The surface covered by this antibody Fv was a stretch of strands and neighboring loops on a SUKH-3 domain-containing protein from Streptomyces, mixing hydrophobic side chains, exposed backbone and several acids. Every structure and outcome here came from computer prediction, with nothing measured at the bench.

The target sequence was: MLVPPPGPFDAAVRFITTYGLLNLTHPSDPESKLITNPTGGYEGDFGEIADLSRELGKRLFRIGYDLPDAGIFVVAEDGEFYCIHHAGVHYLGSDEFEFFGNWVKGDMQSV

The starting heavy chain (HC) and light chain (LC), each numbered sequentially, were: VH: QVQLQESGPGLVKPSETLSLTCTVSGGSITRPSYYWTWIRQSPGKGLEWIGHIHYSGSTNYNPSLKSRLTISIDTSKTQFSLKLSSVTAADTAIYYCVRFAGPIGLDIWGQGTMVTVSS VL: DIQMTQSPSSLSASVGDRVTITCQASQDVGGYLNWYQQKPGKAPKLLIYDTVMLETGVPSRFSGSGSGTDFTFTISSLQPEDIATYFCQHNYDYSVAFGGGTKVEIK

In silico complex, binder last:
Amino acid sequence: MLVPPPGPFDAAVRFITTYGLLNLTHPSDPESKLITNPTGGYEGDFGEIADLSRELGKRLFRIGYDLPDAGIFVVAEDGEFYCIHHAGVHYLGSDEFEFFGNWVKGDMQSV
Amino acid sequence: QVQLQESGPGLVKPSETLSLTCTVSGGSITRPSYYWTWIRQSPGKGLEWIGHIHYSGSTNYNPSLKSRLTISIDTSKTQFSLKLSSVTAADTAIYYCVRFAGPIGLDIWGQGTMVTVSS
Amino acid sequence: DIQMTQSPSSLSASVGDRVTITCQASQDVGGYLNWYQQKPGKAPKLLIYDTVMLETGVPSRFSGSGSGTDFTFTISSLQPEDIATYFCQHNYDYSVAFGGGTKVEIK
Repeated sequence: MLVPPPGPFDAAVRFITTYGLLNLTHPSDPESKLITNPTGGYEGDFGEIADLSRELGKRLFRIGYDLPDAGIFVVAEDGEFYCIHHAGVHYLGSDEFEFFGNWVKGDMQSV
Repeated sequence: QVQLQESGPGLVKPSETLSLTCTVSGGSITRPSYYWTWIRQSPGKGLEWIGHIHYSGSTNYNPSLKSRLTISIDTSKTQFSLKLSSVTAADTAIYYCVRFAGPIGLDIWGQGTMVTVSS
Repeated sequence: DIQMTQSPSSLSASVGDRVTITCQASQDVGGYLNWYQQKPGKAPKLLIYDTVMLETGVPSRFSGSGSGTDFTFTISSLQPEDIATYFCQHNYDYSVAFGGGTKVEIK
């Protein structure tokens, strides 16, 4: 059974050092926001992240959350991005450009 | 622009039920991140969280008030409400309805309404 | 229940001074710690969320820091429009509580 790592792996460090602590407003919806704060988020999200880590067999690191749909955003140790929310788990791309692009477009692939 | 407005009687007699409604305009009341919140403020107790409701109907209440408290939501009217039974002078306060936006917290406040409990 | 102890209860400082307010939680609240400004006759206004994040439109002279149980709010250079009462607030464990507030005045 996998648990969240005590410290960040390289993919997480690279993302957070470049994009951490931002409040990004969606260009088409001013109420839609992406908050890239790894130390903030929805209560219970570490449990959700641990469950997904176990299902994928990969280490995951929280990179942020969104509003108003309560998405939990994570990067895997292989550089893949995922969103966890009430409608399920969605794949968001294999690098940060695909991640941001898919968030803007709302283009999420169910996992 | 999302706005919240409190309405209800400003004077309530001891032992009766305090009843307030909050009307939400300019935005959706049915988004997963939002908890629709009642806060009150008095000179003796400062800011006090009363409780909140999610559009699903799920509630969380301040334990000190829970036995007298009902928070309800009516998504068709974009409103949520507060009922606090068996009031005393200690319930005299300014009552605010507030949007709780997940980790961002209490981001949109109503103007507040004064409720006085007096004979 | 998680109690929030905020200090000082009031302070008086000159324009340009650095002002520091502290908040202590009775148990670890993670990063779920916010700061609000309230001017007389008005509802509180969110300034800082997630301990460190500035709300949109909030001047950069306001900042937050801390972790666990100990949190700090700083105004780097006090301005006349910053006269207000400031509150910390946690939103941990499906509950909400506020600190007692700090009145900030200009001498």

Residues marked HC or LC belonged to the antibody, and all others to the target. Each candidate was compared with the parent, the best design so far.

We begin with HC Y34W + LC Y32W. HC Tyr34 hydrogen-bonded to Glu31 and rested on Pro68, while LC Tyr32 bonded to the backbone of Gly41 and Tyr42. The pair was computed to be strongly unfavorable. No reliable binding arrangement emerged, perhaps because the larger rings could not fit or replace the tyrosine hydroxyls.

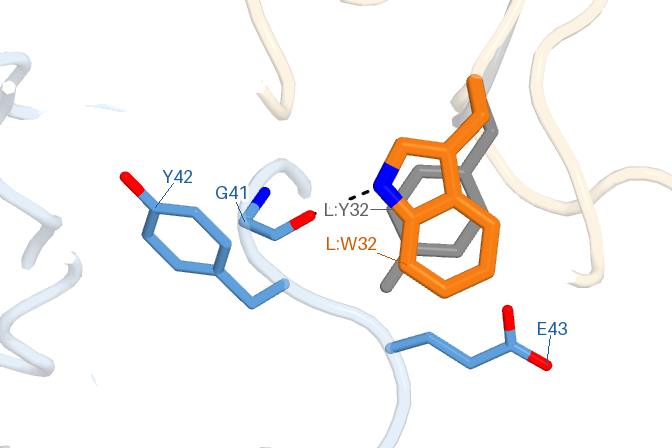
LC Y32W near Gly41, Tyr42 and Glu43, with the old side chain gray, the new one orange and target residues blue. In every panel, a dashed line is a polar contact in that particular model; the text goes by what most predictions agree on, which may be fewer bonds.

LC Y32P + T56G + Y92E changed that same LC tyrosine, along with LC Thr56, which grazed Asn23 and Lys33, and LC Tyr92, which grazed Glu43. It was predicted to be deleterious. Neither the proline nor the glycine held the target, and LC Glu92 only brushed Glu43. Losing the backbone hydrogen bonds of LC Tyr32 was a plausible cause.

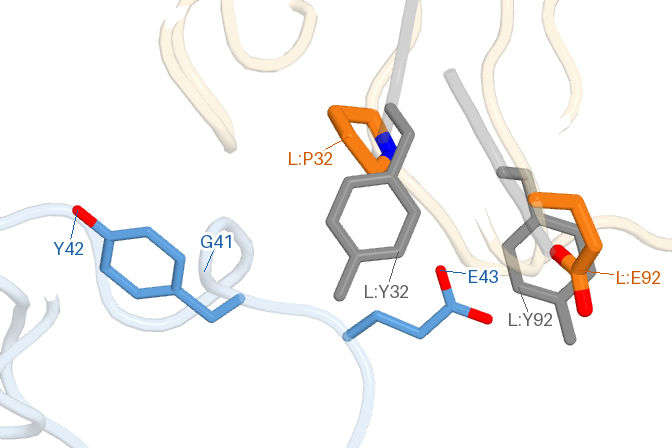
LC Y32P + Y92E beside Gly41, Tyr42 and Glu43.

LC Y92F + Y94F removed hydroxyls near Glu43, which LC Tyr92 skimmed and LC Tyr94 bonded through its backbone. The prediction was neutral, and the parent stayed. Both contacts survived, suggesting that neither hydroxyl mattered much.

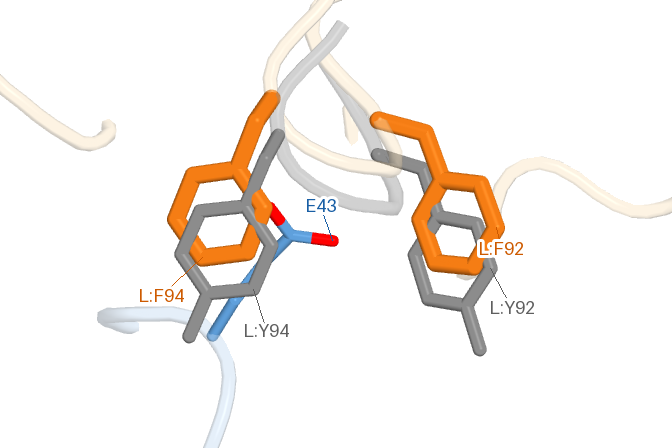
LC Y94F + Y92F next to Glu43.

Next came HC R31W + Y34L + G102D. HC Arg31 formed a salt bridge with Asp69 and, like HC Tyr34, lay against Pro68; HC Gly102 hardly reached Tyr42. These edits were expected to reduce affinity sharply. The complex could not be placed with confidence. Removing a positive charge and adding a negative one probably suited this acidic surface poorly.

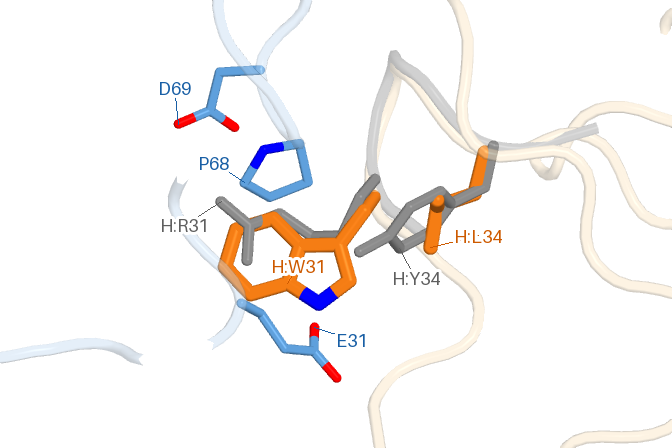
HC R31W + Y34L overlaid on the parent's pose, with Glu31, Pro68 and Asp69.

In HC P32N + G102H + LC M53S, the outgoing HC proline sat on Asp69, the HC glycine skirted Tyr42, and the LC methionine covered Leu21, Leu22 and Asn37. The result was computed to be highly unfavorable. With no dependable structure, a looser loop, crowding and lost hydrophobic contact all remained possible explanations.

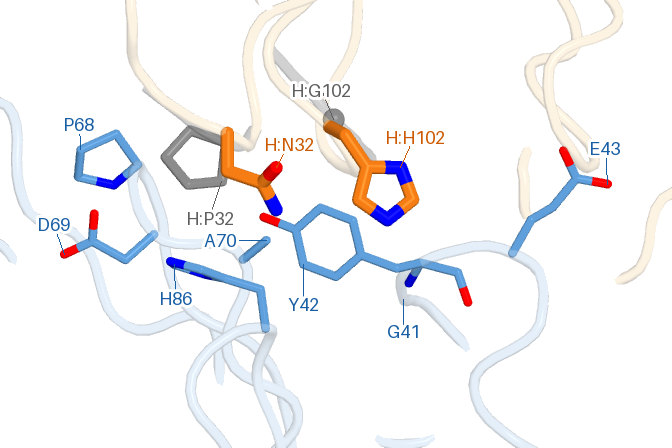
HC G102H + P32N overlaid on the parent's pose, with the Gly41 to Glu43 and Pro68 to Ala70 segments and His86.

LC D50E + Y94K altered LC Asp50, which hydrogen-bonded to Asn37 and Tyr65, and LC Tyr94, with its backbone bond to Glu43. This candidate was expected to enhance affinity greatly, and it became the parent. LC Glu50 kept both bonds, added one to the Gly41 backbone and leaned on Gly40, apparently thanks to its extra methylene. LC Lys94 scarcely met Glu43, though its charge may have suited the area. The edits were not tested separately.

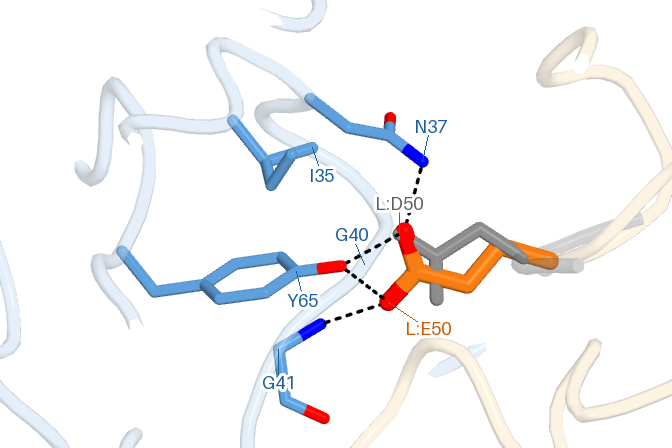
LC D50E among Ile35, Asn37, Gly40, Gly41 and Tyr65.

LC Y49F changed a single framework residue, a tyrosine that hydrogen-bonded to Asn23. It was predicted to be beneficial and was carried forward. LC Phe49 and HC Ile104 now both pressed against Ile35, the LC Leu54 backbone bonded to Asn23, and LC Glu55 formed a salt bridge with Lys33. Dropping the hydroxyl seemingly let this region settle closer, trading one bond for several contacts.

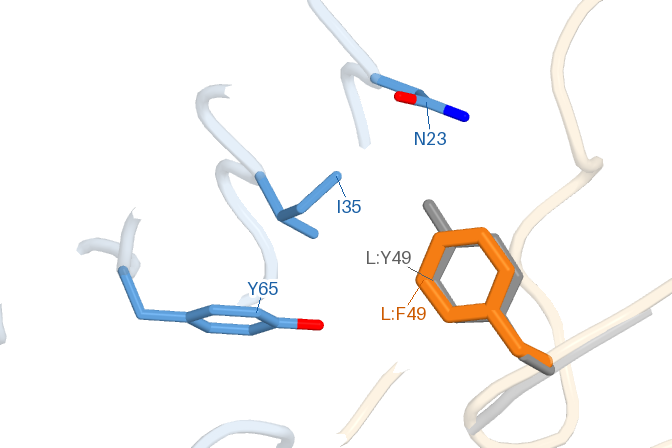
LC Y49F with Asn23, Ile35 and Tyr65.

LC T51I + D93N involved LC Thr51, which had no lasting contact, and LC Asp93, whose backbone bonded to Glu43 while the two negative charges sat close. The computed effect was neutral, so neither edit was kept. LC Asn93 preserved the bond without the charge, and LC Ile51 stayed clear of the target. Any relief of repulsion was presumably small or offset.

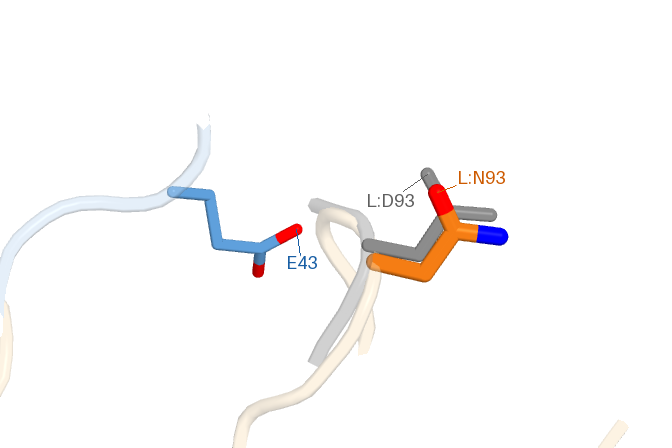
LC D93N beside Glu43.

HC R31H replaced the arginine that touched Pro68 and paired with Asp69. On its own, it was expected to reduce affinity. Histidine kept the Pro68 contact but lost the salt bridge. HC Pro32 also left Asp69, and HC Ser33 lost its bond to Tyr42 and its contact with Leu67. The long, charged arginine likely anchored this whole loop.

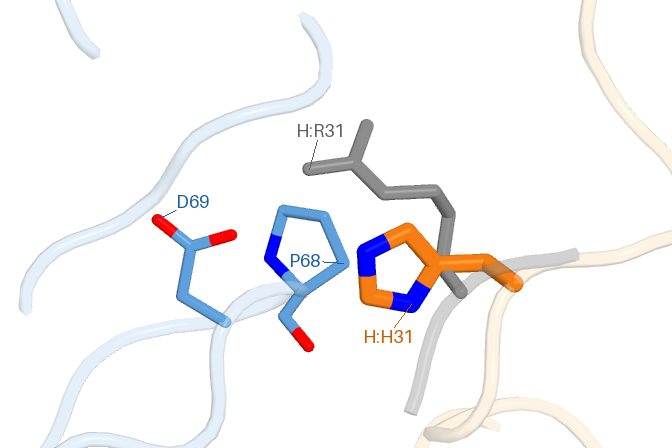
HC R31H with Pro68 and Asp69.

Then came HC I104W + LC Y32F + Y92F. HC Ile104 lay on Ile35 and Leu67, LC Tyr32 bonded to the Gly41 backbone, and LC Tyr92 now rested on Glu43. The combination was predicted to be severely deleterious. The tryptophan spread to Asn23 and Lys33, but LC Glu55 lost its salt bridge, LC Phe32 lost hold of Gly41, and LC Phe92 only grazed Glu43. Added bulk may have displaced more useful polar contacts.

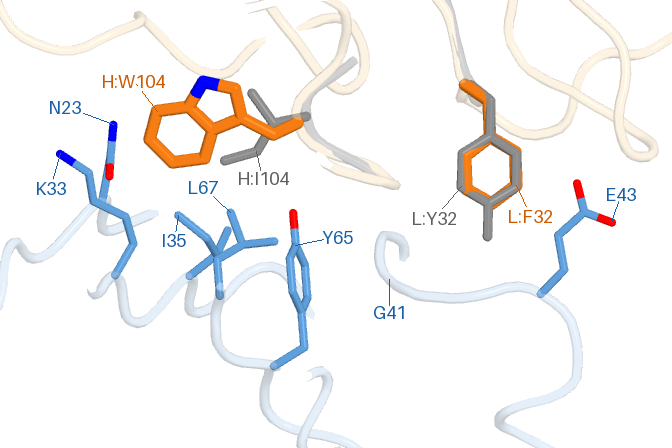
HC I104W + LC Y32F with Asn23, Lys33, Ile35, Gly41, Glu43, Tyr65 and Leu67.

HC S28R + P103L + LC M53R changed an HC serine at the fringe of Glu31, an HC proline nestled against Gly41, Tyr42 and Tyr65, and the LC methionine over Leu21 and Leu22. The outcome was computed to be very unfavorable. The binding geometry became uncertain, possibly because leucine fitted the proline's niche badly or arginine brought charge to a hydrophobic patch.

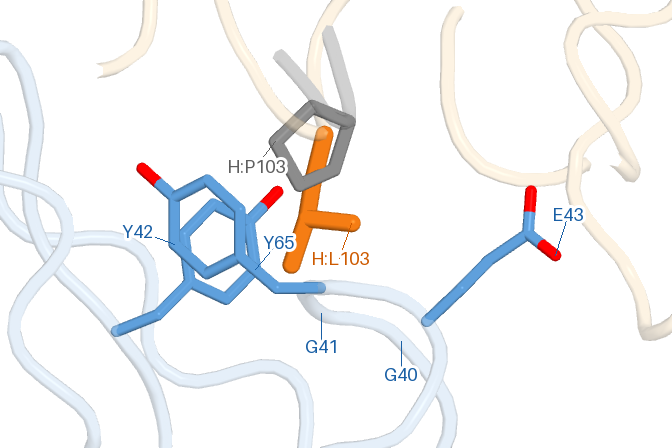
HC P103L overlaid on the parent's pose, with Gly40 through Glu43 and Tyr65.

LC E50Y + M53Q replaced the glutamate linking Asn37, Tyr65 and Gly41, and the methionine on Leu21, Leu22 and Asn37. Affinity was expected to fall. LC Tyr50 bonded to Thr39 instead, while LC Gln53 bonded to Asn37 but left Leu22. LC Tyr32 and LC Tyr92 also slipped off Glu43, so the new bonds apparently did not repay the losses.

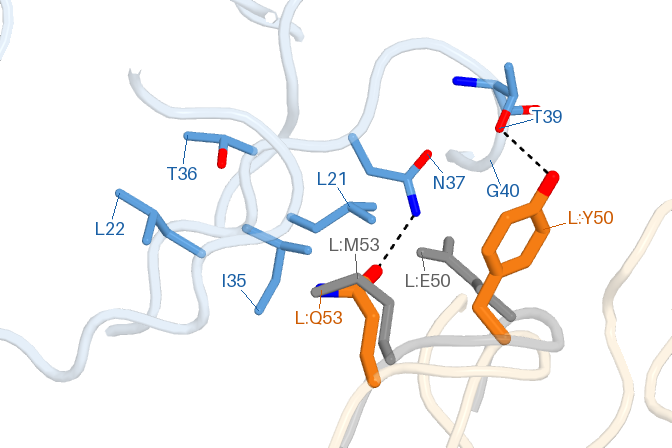
LC E50Y + M53Q near Leu21, Leu22, Asn37, Thr39 and Gly40.

In HC Y34H + R99G + LC Y32F, HC Tyr34 had rested on Pro68, HC Arg99 had paired with Glu31, and LC Tyr32 had held Gly41 and Glu43. This was predicted to be deleterious. The new residues made faint contact at most. HC Arg31 switched from Asp69 to Glu31, and HC Ser33 lost bonds to Tyr42 and Ala70, suggesting that each acid needed its own arginine.

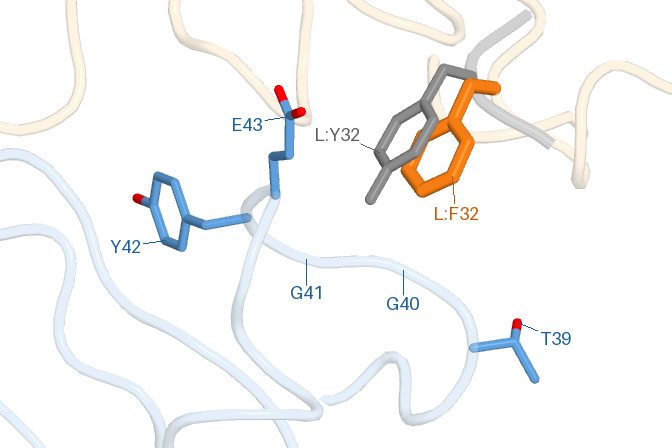
LC Y32F along the loop from Thr39 to Glu43.

HC F100Q + LC D93N + V96S combined the LC aspartate beside Glu43 with two positions, HC Phe100 and LC Val96, that had no persistent target contact. It was computed to be favorable and became the parent. LC Asn93 kept its backbone bond, HC Gln100 and LC Ser96 remained out of contact, and LC Val52 met Leu21. Since LC D93N had earlier been part of a neutral pair, the contacts did not clearly explain the gain.

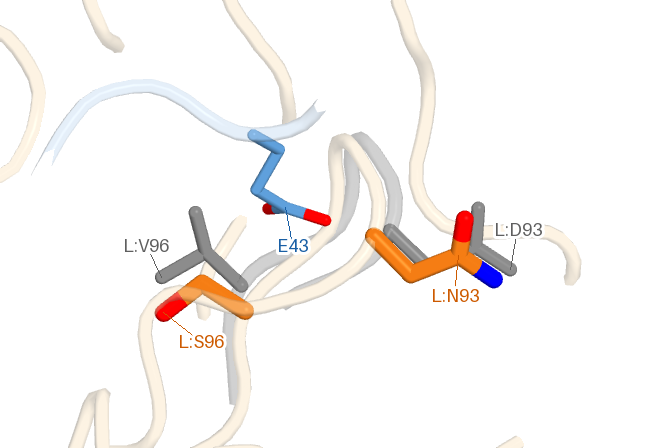
LC D93N + V96S with Glu43.

LC M53Q + Y92I revisited the methionine on Leu21, Leu22 and Asn37 and the tyrosine on Glu43. The prediction was deleterious. Glutamine again bonded to Asn37 and gave up Leu22, isoleucine barely reached Glu43, and LC Tyr32 lost that residue too. Thinner packing at both sites was the likely cost.

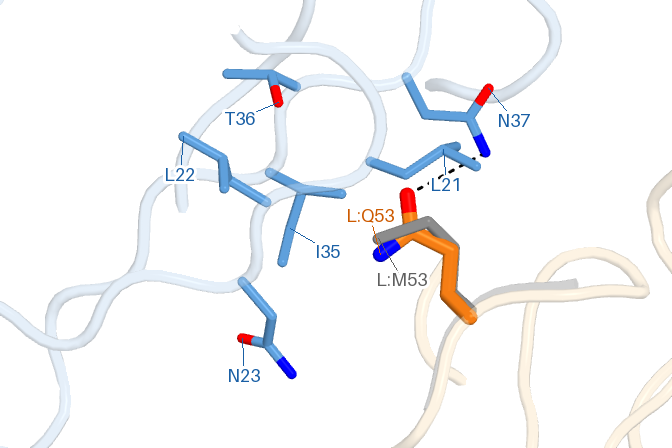
LC M53Q near Leu21, Leu22, Asn23 and Asn37.

LC Y32D + T56L + Y92V removed both tyrosines at the Gly41 to Glu43 loop, plus LC Thr56, which by now hydrogen-bonded to Asn23 and Lys33. It was expected to reduce affinity. The aspartate and valine lost contact, the leucine merely lay on Asn23, and LC Glu55 let go of Asn23 and Lys33. Weakening two polar regions probably accounted for this.

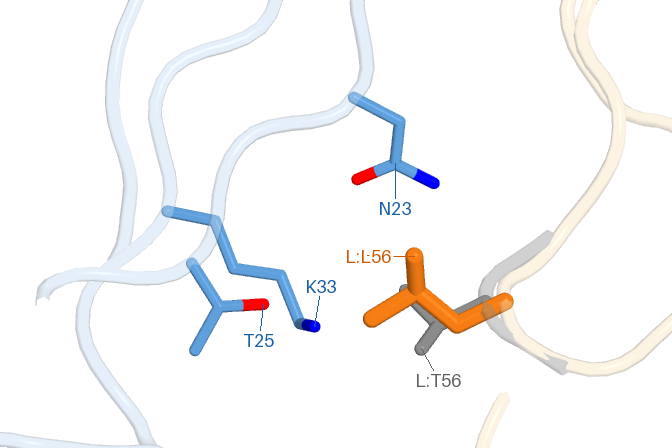
LC T56L with Asn23, Thr25 and Lys33.

HC P32R + P103V + LC G30N changed the HC proline on Asp69, the HC proline against Gly41, Tyr42 and Tyr65, and an LC glycine just brushing Thr39. The computed effect was strongly unfavorable. HC Arg32 lay on His86 instead, HC Val103 missed Tyr65, and LC Asn30 made no stable contact. HC Ser33 also lost several contacts, so the prolines may have been holding their loops in shape.

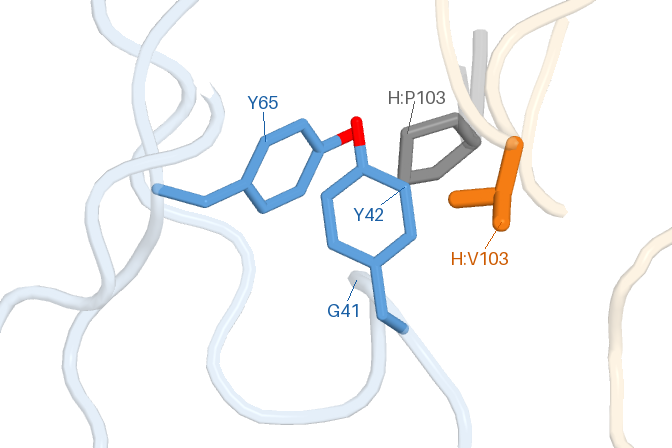
HC P103V with Gly41, Tyr42 and Tyr65.

The best design overall carried HC F100Q and LC Y49F + D50E + D93N + Y94K + V96S. It had a confidently modelled interface and was predicted to be far more favorable than the start.

Its sequence was: VH: QVQLQESGPGLVKPSETLSLTCTVSGGSITRPSYYWTWIRQSPGKGLEWIGHIHYSGSTNYNPSLKSRLTISIDTSKTQFSLKLSSVTAADTAIYYCVRQAGPIGLDIWGQGTMVTVSS VL: DIQMTQSPSSLSASVGDRVTITCQASQDVGGYLNWYQQKPGKAPKLLIFETVMLETGVPSRFSGSGSGTDFTFTISSLQPEDIATYFCQHNYNKSSAFGGGTKVEIK

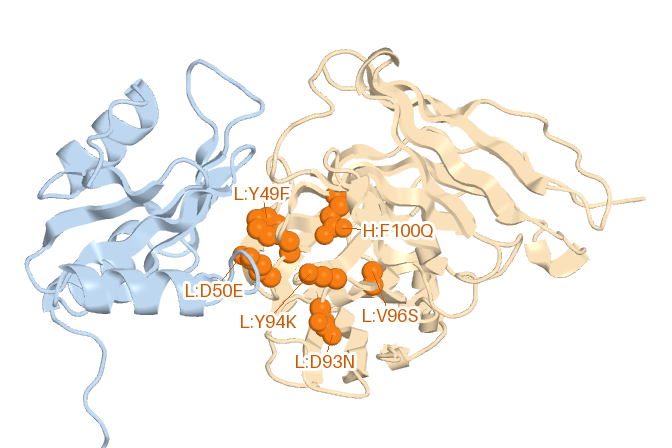
The final complex, with the target pale blue, the antibody pale orange and the changed side chains as orange spheres.

So what did this target want? On the heavy chain, the predictions favored HC Arg31 and HC Arg99 facing Asp69 and Glu31, a small HC Ser33 bonding to Tyr42 and the backbone around Pro68, and HC Tyr34 alongside. Compact HC Pro32, HC Pro103 and HC Ile104 supplied the packing. On the light chain, they favored hydrophobic LC Phe49 and LC Met53 over Ile35 and the Leu21 and Leu22 patch, LC Glu50 reaching Asn37, Tyr65 and Gly41, and LC Tyr32 bonding to the Gly41 backbone. Polar LC Glu55 and LC Thr56 suited Asn23 and Lys33, and an aromatic at LC position 92 suited Glu43.

The predictions argued against tryptophans at the interface, replacing those prolines or arginines, removing LC Tyr32, and putting polar residues at LC position 53. Most of those warnings came from combined edits, and only the benefit of LC Y49F and the cost of HC R31H were computed in isolation.